Editing a nanobody against a PAAR domain

The target was a PAAR domain-containing protein from Pseudomonadota. The site was mostly loops, with a little strand, and mixed small polar, hydrophobic and charged residues.

Target sequence: MATRYYITLGASTTAGGTVTSASSLLALDGVKVALEGDQVSCPVCGTTGIIGLDGPRLPARHDGRQYALDGDLCLCRCDPPPRLVAVQHLCGQ

Starting nanobody: QVQLVESGGGLVQAGGSLRLSCAASGFTFRIISMHWYRQAPGKEREWVAAIITRNGTTHYADSVKGRFTISRDNAKNTVYLQMNSLKPEDTAVYYCNVITEIGTYRYEHYWGQGTQVTVSS

This is the structural model for those sequences.
């Protein structure tokens, strides 16, 4: 399987949304990596969603929450949910 | 090679119109969405508009609703931004952004180099 890169604070979604919180202690180039449940704005539906997990990953956790990866979901009011898009290609799983 | 080439920027008086184009070429993966962003000097980049490929729906930032229209020519793989009733606060570099699905759970975005829009009062 190809590498799934970590999602960092400020990453976008397929609907033009933005990851607005990042609750991990992991930083890449000074930018924190987001976790499941972190906040994502969505301009398409006008709501703030949260990161939902989708697809295979390593079982690493911070404070009981898994790290957000490329292709994870923006759980907002959109159907289907938009996908998160990684903005860095240095680190992943 | 993937390329995005923006055009149509320039200097226009307030109340005027411009049409931006973004010609997309070299894409081998399915395009999921196409966006316009803008960045004014000293400000963070701002999302402006999107067109979603799956259902063709269009979406706009509140600051441009009713004045700007995003559209797509699928045959030419080109996205447009028709900008009407331009205001000095619309002055910015405008960027085309295309998002593709490059594999299962893998997405990539591509950016153009930008085109300057200047609205004088």
């Amino acid at each position: 399987m190809a590498t799934r890169y970590y999602i960092t604070l400020g990453a976008s979604t397929t609907a033009g949304g933005t990851v607005t919180s990042a609750s991990s202690l992991l930083a890449l180039d000074g930018v924190k990596v987001a976790l499941e449940g972190d906040q994502v704005s969505c301009p398409v539906c006008g709501t703030t969603g949260i990161i939902g997990l989708d697809g295979p990953r390593l079982p690493a956790r911070h404070d009981g929450r898994q790290y957000a990866l490329d292709g994870d979901l923006c759980l907002c009011r959109c159907d289907p949910p938009p996908r998160l898009v990684a903005v860095q290609h240095l680190c992943g799983q | 090679q993937v390329q995005l080439v923006e055009s149509g920027g320039g200097l226009v008086q307030a109340g005027g119109s411009l049409r931006l184009s973004c010609a997309a070429s070299g894409f081998t993966f399915r395009i999921i969405s196409m966006h316009w962003y803008r960045q004014a000097p000293g400000k963070e980049r701002e999302w402006v508009a999107a067109i979603i490929t799956r259902n063709g729906t269009t979406h706009y930032a509140d600051s441009v609703k009713g004045r700007f229209t995003i559209s797509r020519d699928n045959a030419k793989n080109t996205v447009y931004l028709q900008m009407n009733s331009l205001k000095p606060e619309d002055t910015a570099v405008y960027y085309c952004n295309v998002i593709t699905e490059i594999g299962t759970y893998r997405y990539e975005h591509y950016w153009g180099q930008g085109t300057q829009v200047t609205v004088s009062s």

Numbering runs sequentially along each chain, without an antibody scheme. All structures and outcomes here were computed predictions, not measurements. Each variant was made from, and compared with, the best design so far, called the parent.

The first variant was R54S+T104R. The binder's Arg54, in CDR2, lay against the target's Pro80, while Thr104 in CDR3 had no lasting contact. By the model, the variant was more likely to bind, and it became the parent. Neither new residue engaged the target steadily, so the Pro80 contact seemed dispensable, but the gain had no visible cause.

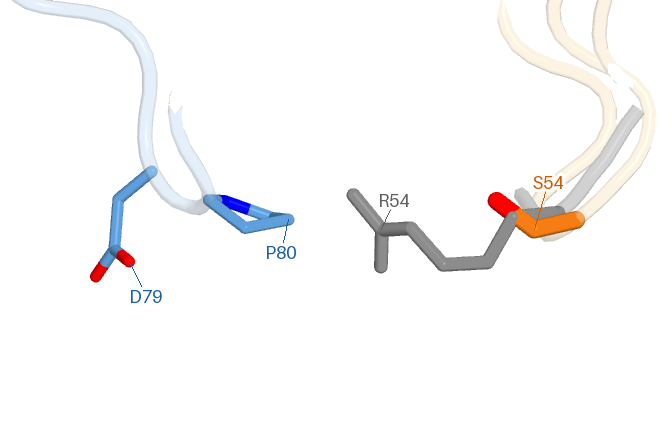
R54S near the target's Asp79 and Pro80, with the old side chain gray, the new one orange and target residues blue. Only one of the repeated predictions is pictured each time, with dashes for its possible hydrogen bonds; some don't hold up in repeat predictions, and the text doesn't count them.

T53V+R106G changed CDR2's Thr53, which had no steady contact, and CDR3's Arg106, which grazed the target's Ala2, Thr3, Tyr5 and Asp70. Binding became far less likely in the model, which could not place the nanobody with confidence. Glycine may have loosened CDR3, though the edits were not tested separately.

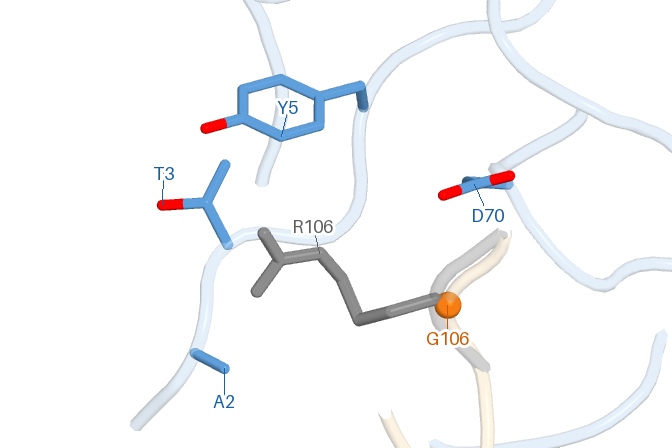
R106G beside the target's Ala2, Thr3, Tyr5 and Asp70.

T53V+T57S altered two CDR2 threonines, neither in regular contact with the target. The model judged this variant more likely to bind, and both edits were kept. Val53 and Ser57 also stayed clear of the target, leaving the gain unexplained. Since Val53 was tolerated here, R106G looked the likelier cause of the previous loss.

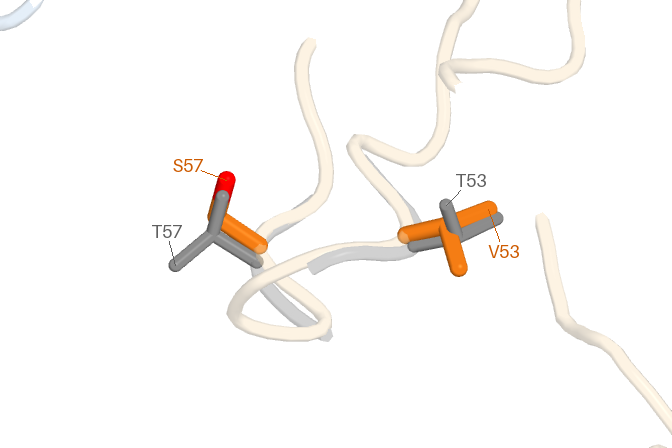
T53V+T57S, with no target residue close enough to draw.

Y105N+Y107V replaced two CDR3 tyrosines. Tyr105 rested on the target's Arg4, Asp54, Gly55 and Pro56. Tyr107 lay against the target's Thr14, Gly71, Arg83 and Val85, and its backbone hydrogen-bonded to Asp70. The variant was predicted to be far less likely to bind, with no reliable pose. Flat rings can lie close over glycines and along arginine side chains, a fit the smaller residues probably lost.

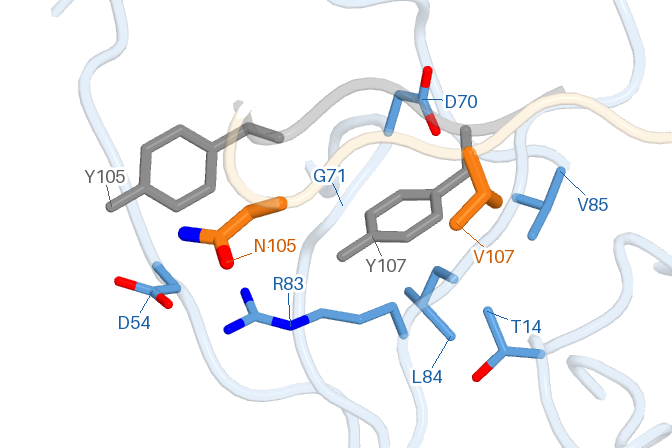
Y105N+Y107V overlaid on the parent's pose, near the target's Thr14, Asp54, Asp70 and Arg83.

Y107I+H109V changed Tyr107, with those same contacts, and CDR3's His109, which hydrogen-bonded to the target's Ser12 and touched Val85. The modelled chance of binding fell sharply, and no dependable placement emerged. Isoleucine lacks a flat face and valine's side chain cannot hydrogen-bond, so either could have been responsible.

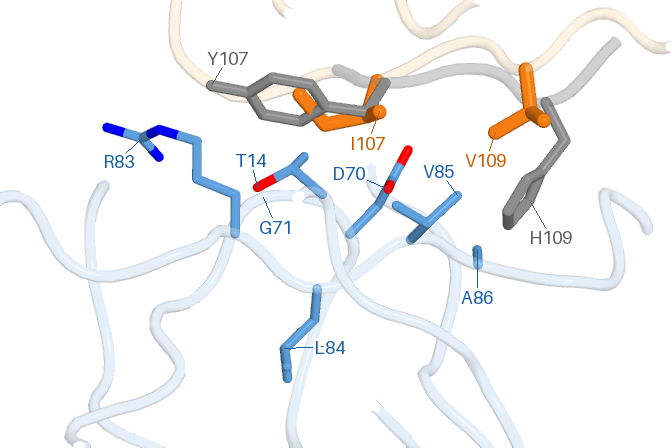
Y107I+H109V near the target's Thr14, Gly71, Arg83 and Val85.

In I52W+Y105T, CDR2's Ile52 had only brushed the target's Thr14 and Ala15, while Tyr105 had covered Arg4 and Asp54 through Pro56. By the model, this variant was much less likely to bind. Its pose was uncertain, but tryptophan might have crowded the interface, or threonine covered too little of it.

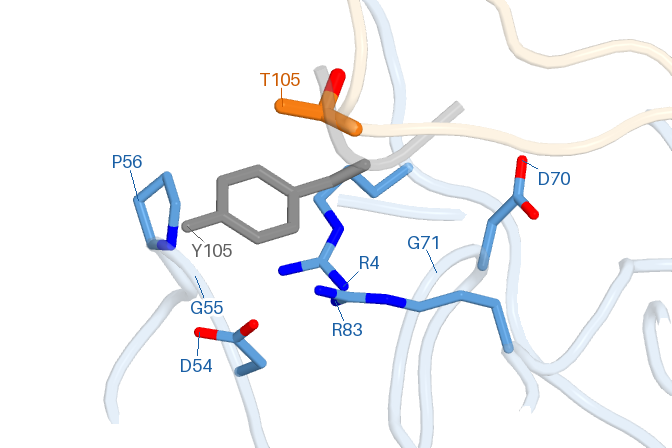
Y105T overlaid on the parent's pose, by the target's Arg4, Asp54, Gly55 and Pro56.

S33V+E108S edited two hydrogen-bonding residues: CDR1's Ser33 bonded to the backbone of the target's Thr14, and CDR3's Glu108 to the target's His89. Binding was predicted to be far less likely, and the model settled on no pose. Valine has no hydroxyl and serine is shorter than glutamate, so both bonds may have gone.

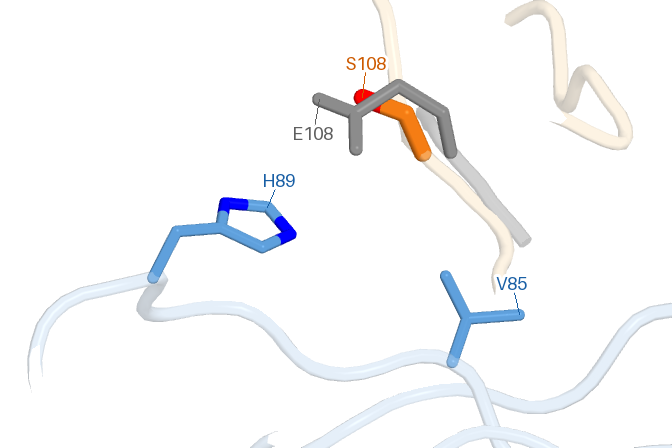
E108S beside the target's Val85 and His89.

I99L+Y107L changed CDR3's Ile99 and Tyr107, which both pressed on the target's Thr14 and Val85. The model rated the variant much less likely to bind and offered no trustworthy complex. Both leucines were hydrophobic, which suggested that shape mattered at one or both positions.

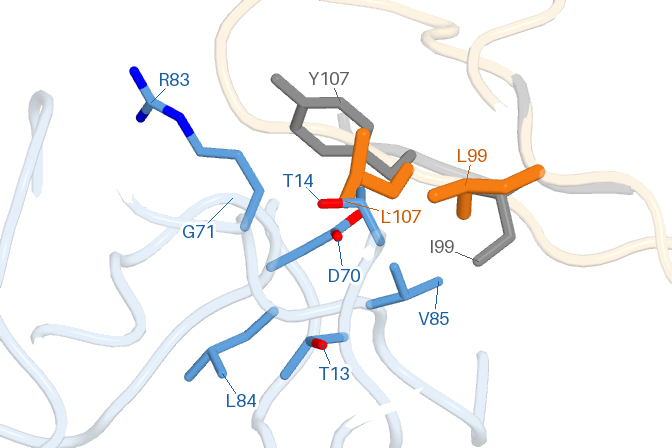
I99L+Y107L overlaid on the parent's pose, around the target's Thr14, Arg83 and Val85.

Y105K+Y107G exchanged the tyrosines that lay on the target's Arg4 and Arg83, respectively. The predicted likelihood of binding dropped steeply, with no credible pose. Lysine may have brought positive charge too near Arg4, and glycine left no side chain to cover the target's Thr14 and Val85.

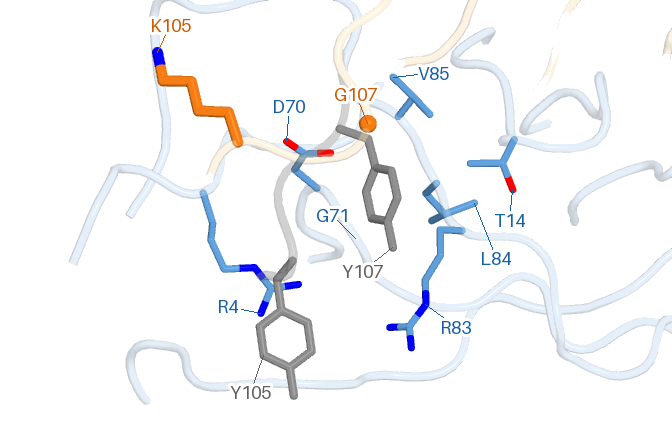
Y105K+Y107G overlaid on the parent's pose, near the target's Arg4, Thr14, Arg83 and Val85.

S33L+H59V changed Ser33, bonded to the target's Thr14 backbone, and CDR2's His59, which leaned on the target's Val44. This variant was far less likely to bind, by the model, and could not be docked convincingly. Leucine, like valine earlier, may have put nonpolar bulk where a hydroxyl fitted, although H59V could have contributed.

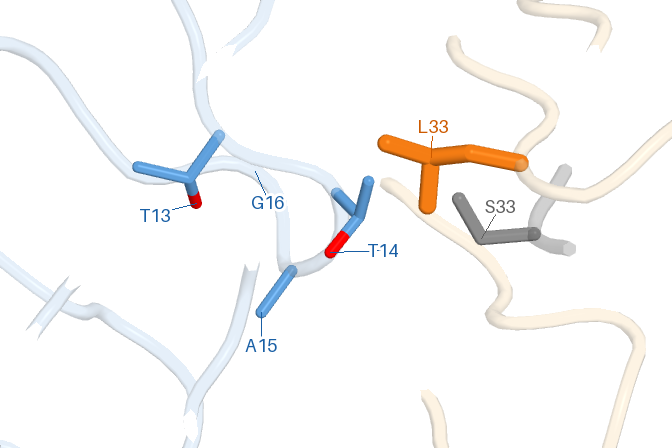
S33L beside the target's Thr13, Thr14, Ala15 and Gly16.

Y105H+R106H edited neighbours in CDR3. Tyr105 sat on the target's Arg4 and Asp54 through Pro56. In this parent, Arg106 hydrogen-bonded to the target's Thr3 backbone and formed a salt bridge with Asp70. The model found the variant about as likely to bind, so the parent stayed. His105 touched Arg4, Asp54, Gly55 and Gly71 and hydrogen-bonded to Asp54. His106 kept the Thr3 bond and met Ala2 and Arg4. A smaller ring apparently could serve at 105, and the salt bridge seemed replaceable.

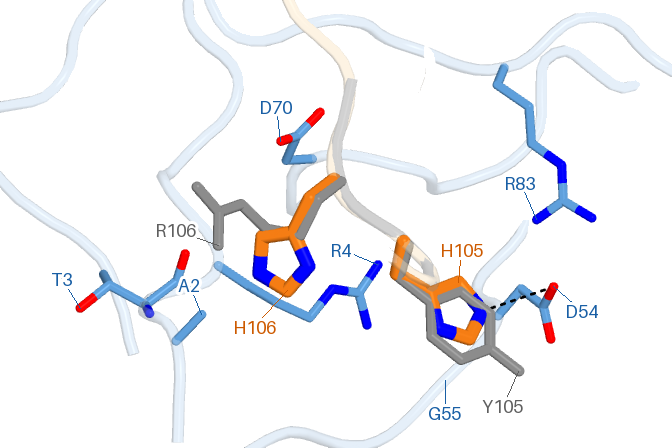
Y105H+R106H near the target's Ala2, Thr3, Arg4, Asp54 and Asp70.

I52V+Y105H shortened Ile52, which skimmed the target's Thr14 and Ala15, and again replaced Tyr105 over Arg4 and Asp54. Binding became much less likely in the model, with no clear pose. His105 had just been tolerated, so either Ile52 mattered more than its light contacts implied, or His105 needed His106 beside it.

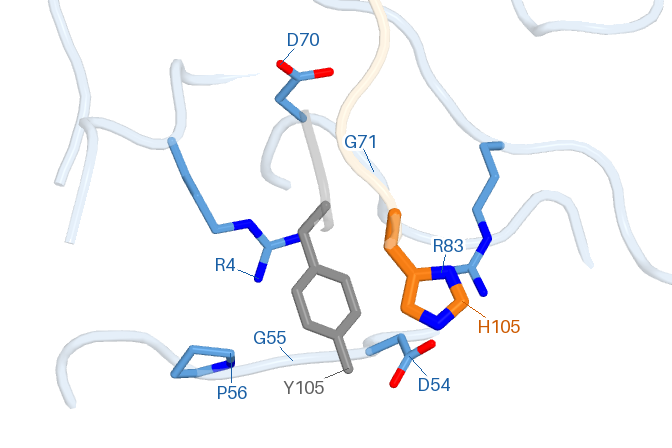
Y105H overlaid on the parent's pose, by the target's Arg4, Asp54, Gly55 and Pro56.

Y105Q+Y107Q replaced the rings lying over the target's Gly55 and Gly71, respectively. By the model, the variant was far less likely to bind, and its placement was unresolved. Glutamine can hydrogen-bond, but its flexible chain probably could not supply the same broad surface.

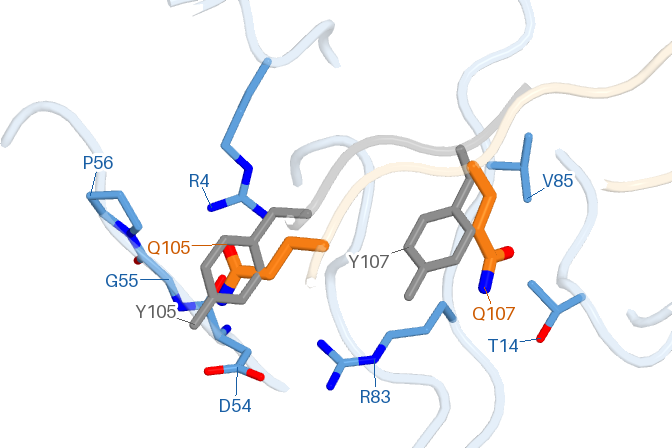
Y105Q+Y107Q overlaid on the parent's pose, near the target's Arg4, Thr14, Asp54 and Arg83.

I102V+H109E changed CDR3's Ile102, which had no persistent contact, and His109, which bonded to the target's Ser12 and touched Val85. This variant was more likely to bind, by the model, and became the parent. Val102 stayed off the target, while Glu109 kept the Ser12 bond without the Val85 contact. The binder's Arg106 now rested on the target's Tyr5, giving up its links to Thr3 and Asp70. A carboxylate may accept serine's hydrogen bond better, but neither edit could be credited alone.

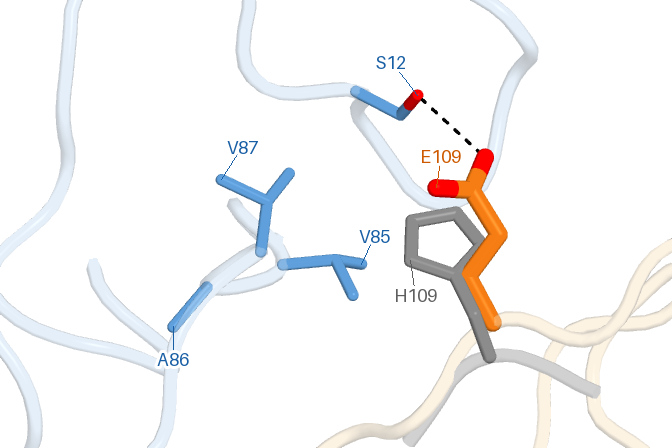
H109E beside the target's Ser12, Val85, Ala86 and Val87.

Y105F+Y107A changed Tyr105, which now touched the target's Gly71 as well as its earlier partners, and Tyr107, still on Thr14, Gly71, Arg83 and Val85. The model made binding far less likely and found no firm pose. Phenylalanine preserved a ring at 105, so alanine at 107 was the stronger suspect, though the lost hydroxyl at 105 might also have mattered.

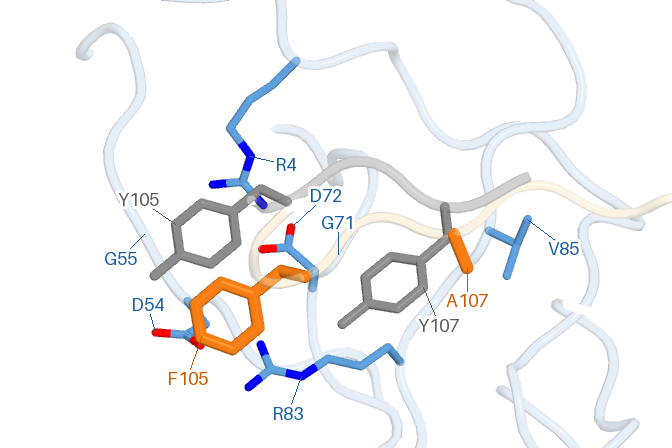
Y105F+Y107A overlaid on the parent's pose, near the target's Arg4, Asp54, Arg83 and Val85.

I32L+S33V edited CDR1, where Ile32 lay against the target's Thr14 and Ser33 bonded to its backbone. The variant was less likely to bind, by the model. Leu32 lost steady contact and Val33 only grazed Thr14, while the binder's framework Trp47 gained contact with the target's Val44. The looser hold on Thr14 probably explained the decline.

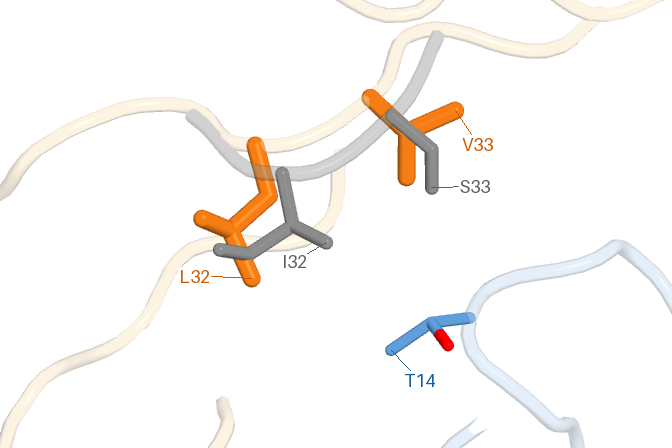
I32L+S33V beside the target's Thr14.

H59K+Y107F changed His59, on the target's Val44, and Tyr107, on the patch around Arg83 and Val85. The predicted chance of binding went down. Yet Lys59 still touched Val44, and Phe107 kept the tyrosine's partners and its backbone bond to Asp70. A ring at 107 seemed enough to preserve the pose, but the contacts did not reveal which edit was costly.

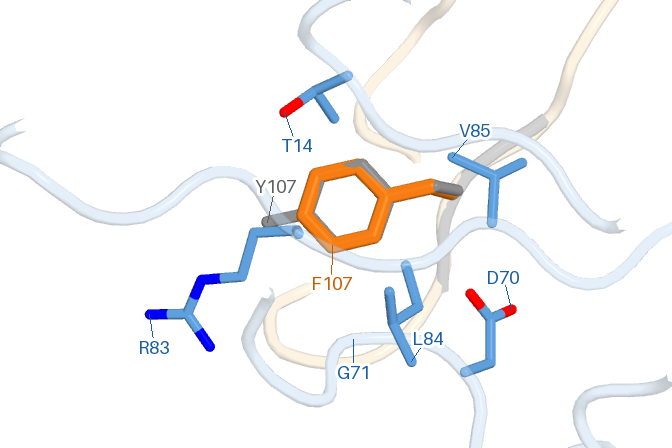
Y107F among the target's Thr14, Asp70, Gly71, Arg83 and Val85.

The best design carried T53V+R54S+T57S+I102V+T104R+H109E. By the model, it was far more likely to bind than the start, with a confidently predicted interface. Among its edited residues, only Glu109 touched the target steadily.

Final nanobody: QVQLVESGGGLVQAGGSLRLSCAASGFTFRIISMHWYRQAPGKEREWVAAIIVSNGSTHYADSVKGRFTISRDNAKNTVYLQMNSLKPEDTAVYYCNVITEVGRYRYEEYWGQGTQVTVSS

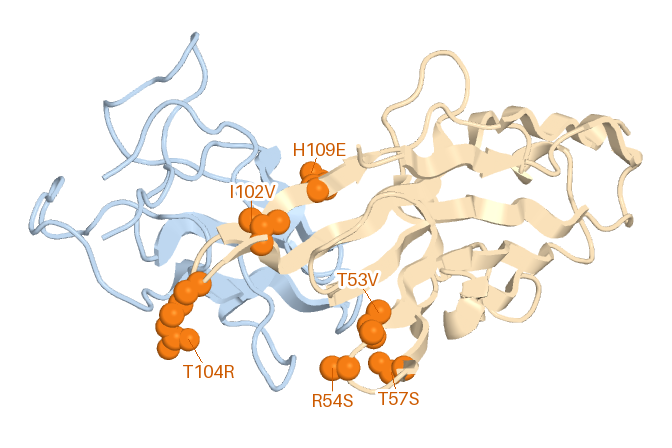
The final complex, with the target pale blue, the binder pale orange and side chains that differ from the start as orange spheres.

The predictions favored a binder that enclosed the target's Thr14, with Ile32 and Ile99 against it and Ser33 and His35 hydrogen-bonded to its backbone. They also favored two CDR3 rings: Tyr107 over the target's Thr14, Gly71, Arg83 and Val85, and Tyr105 over Arg4 and Asp54 through Pro56, where histidine served only alongside His106. A polar residue at 109, glutamate in the best design, suited the target's Ser12, while the binder's Trp47 and His59 covered Pro43 and Val44.

The predictions disfavored variants with non-aromatic residues at binder positions 105 or 107, hydrophobic residues at 33, glycine at 106, or replacements for Ile52. Because edits came in pairs, these were patterns rather than isolated effects. The modelled gains came from keeping the central contacts and changing residues around them.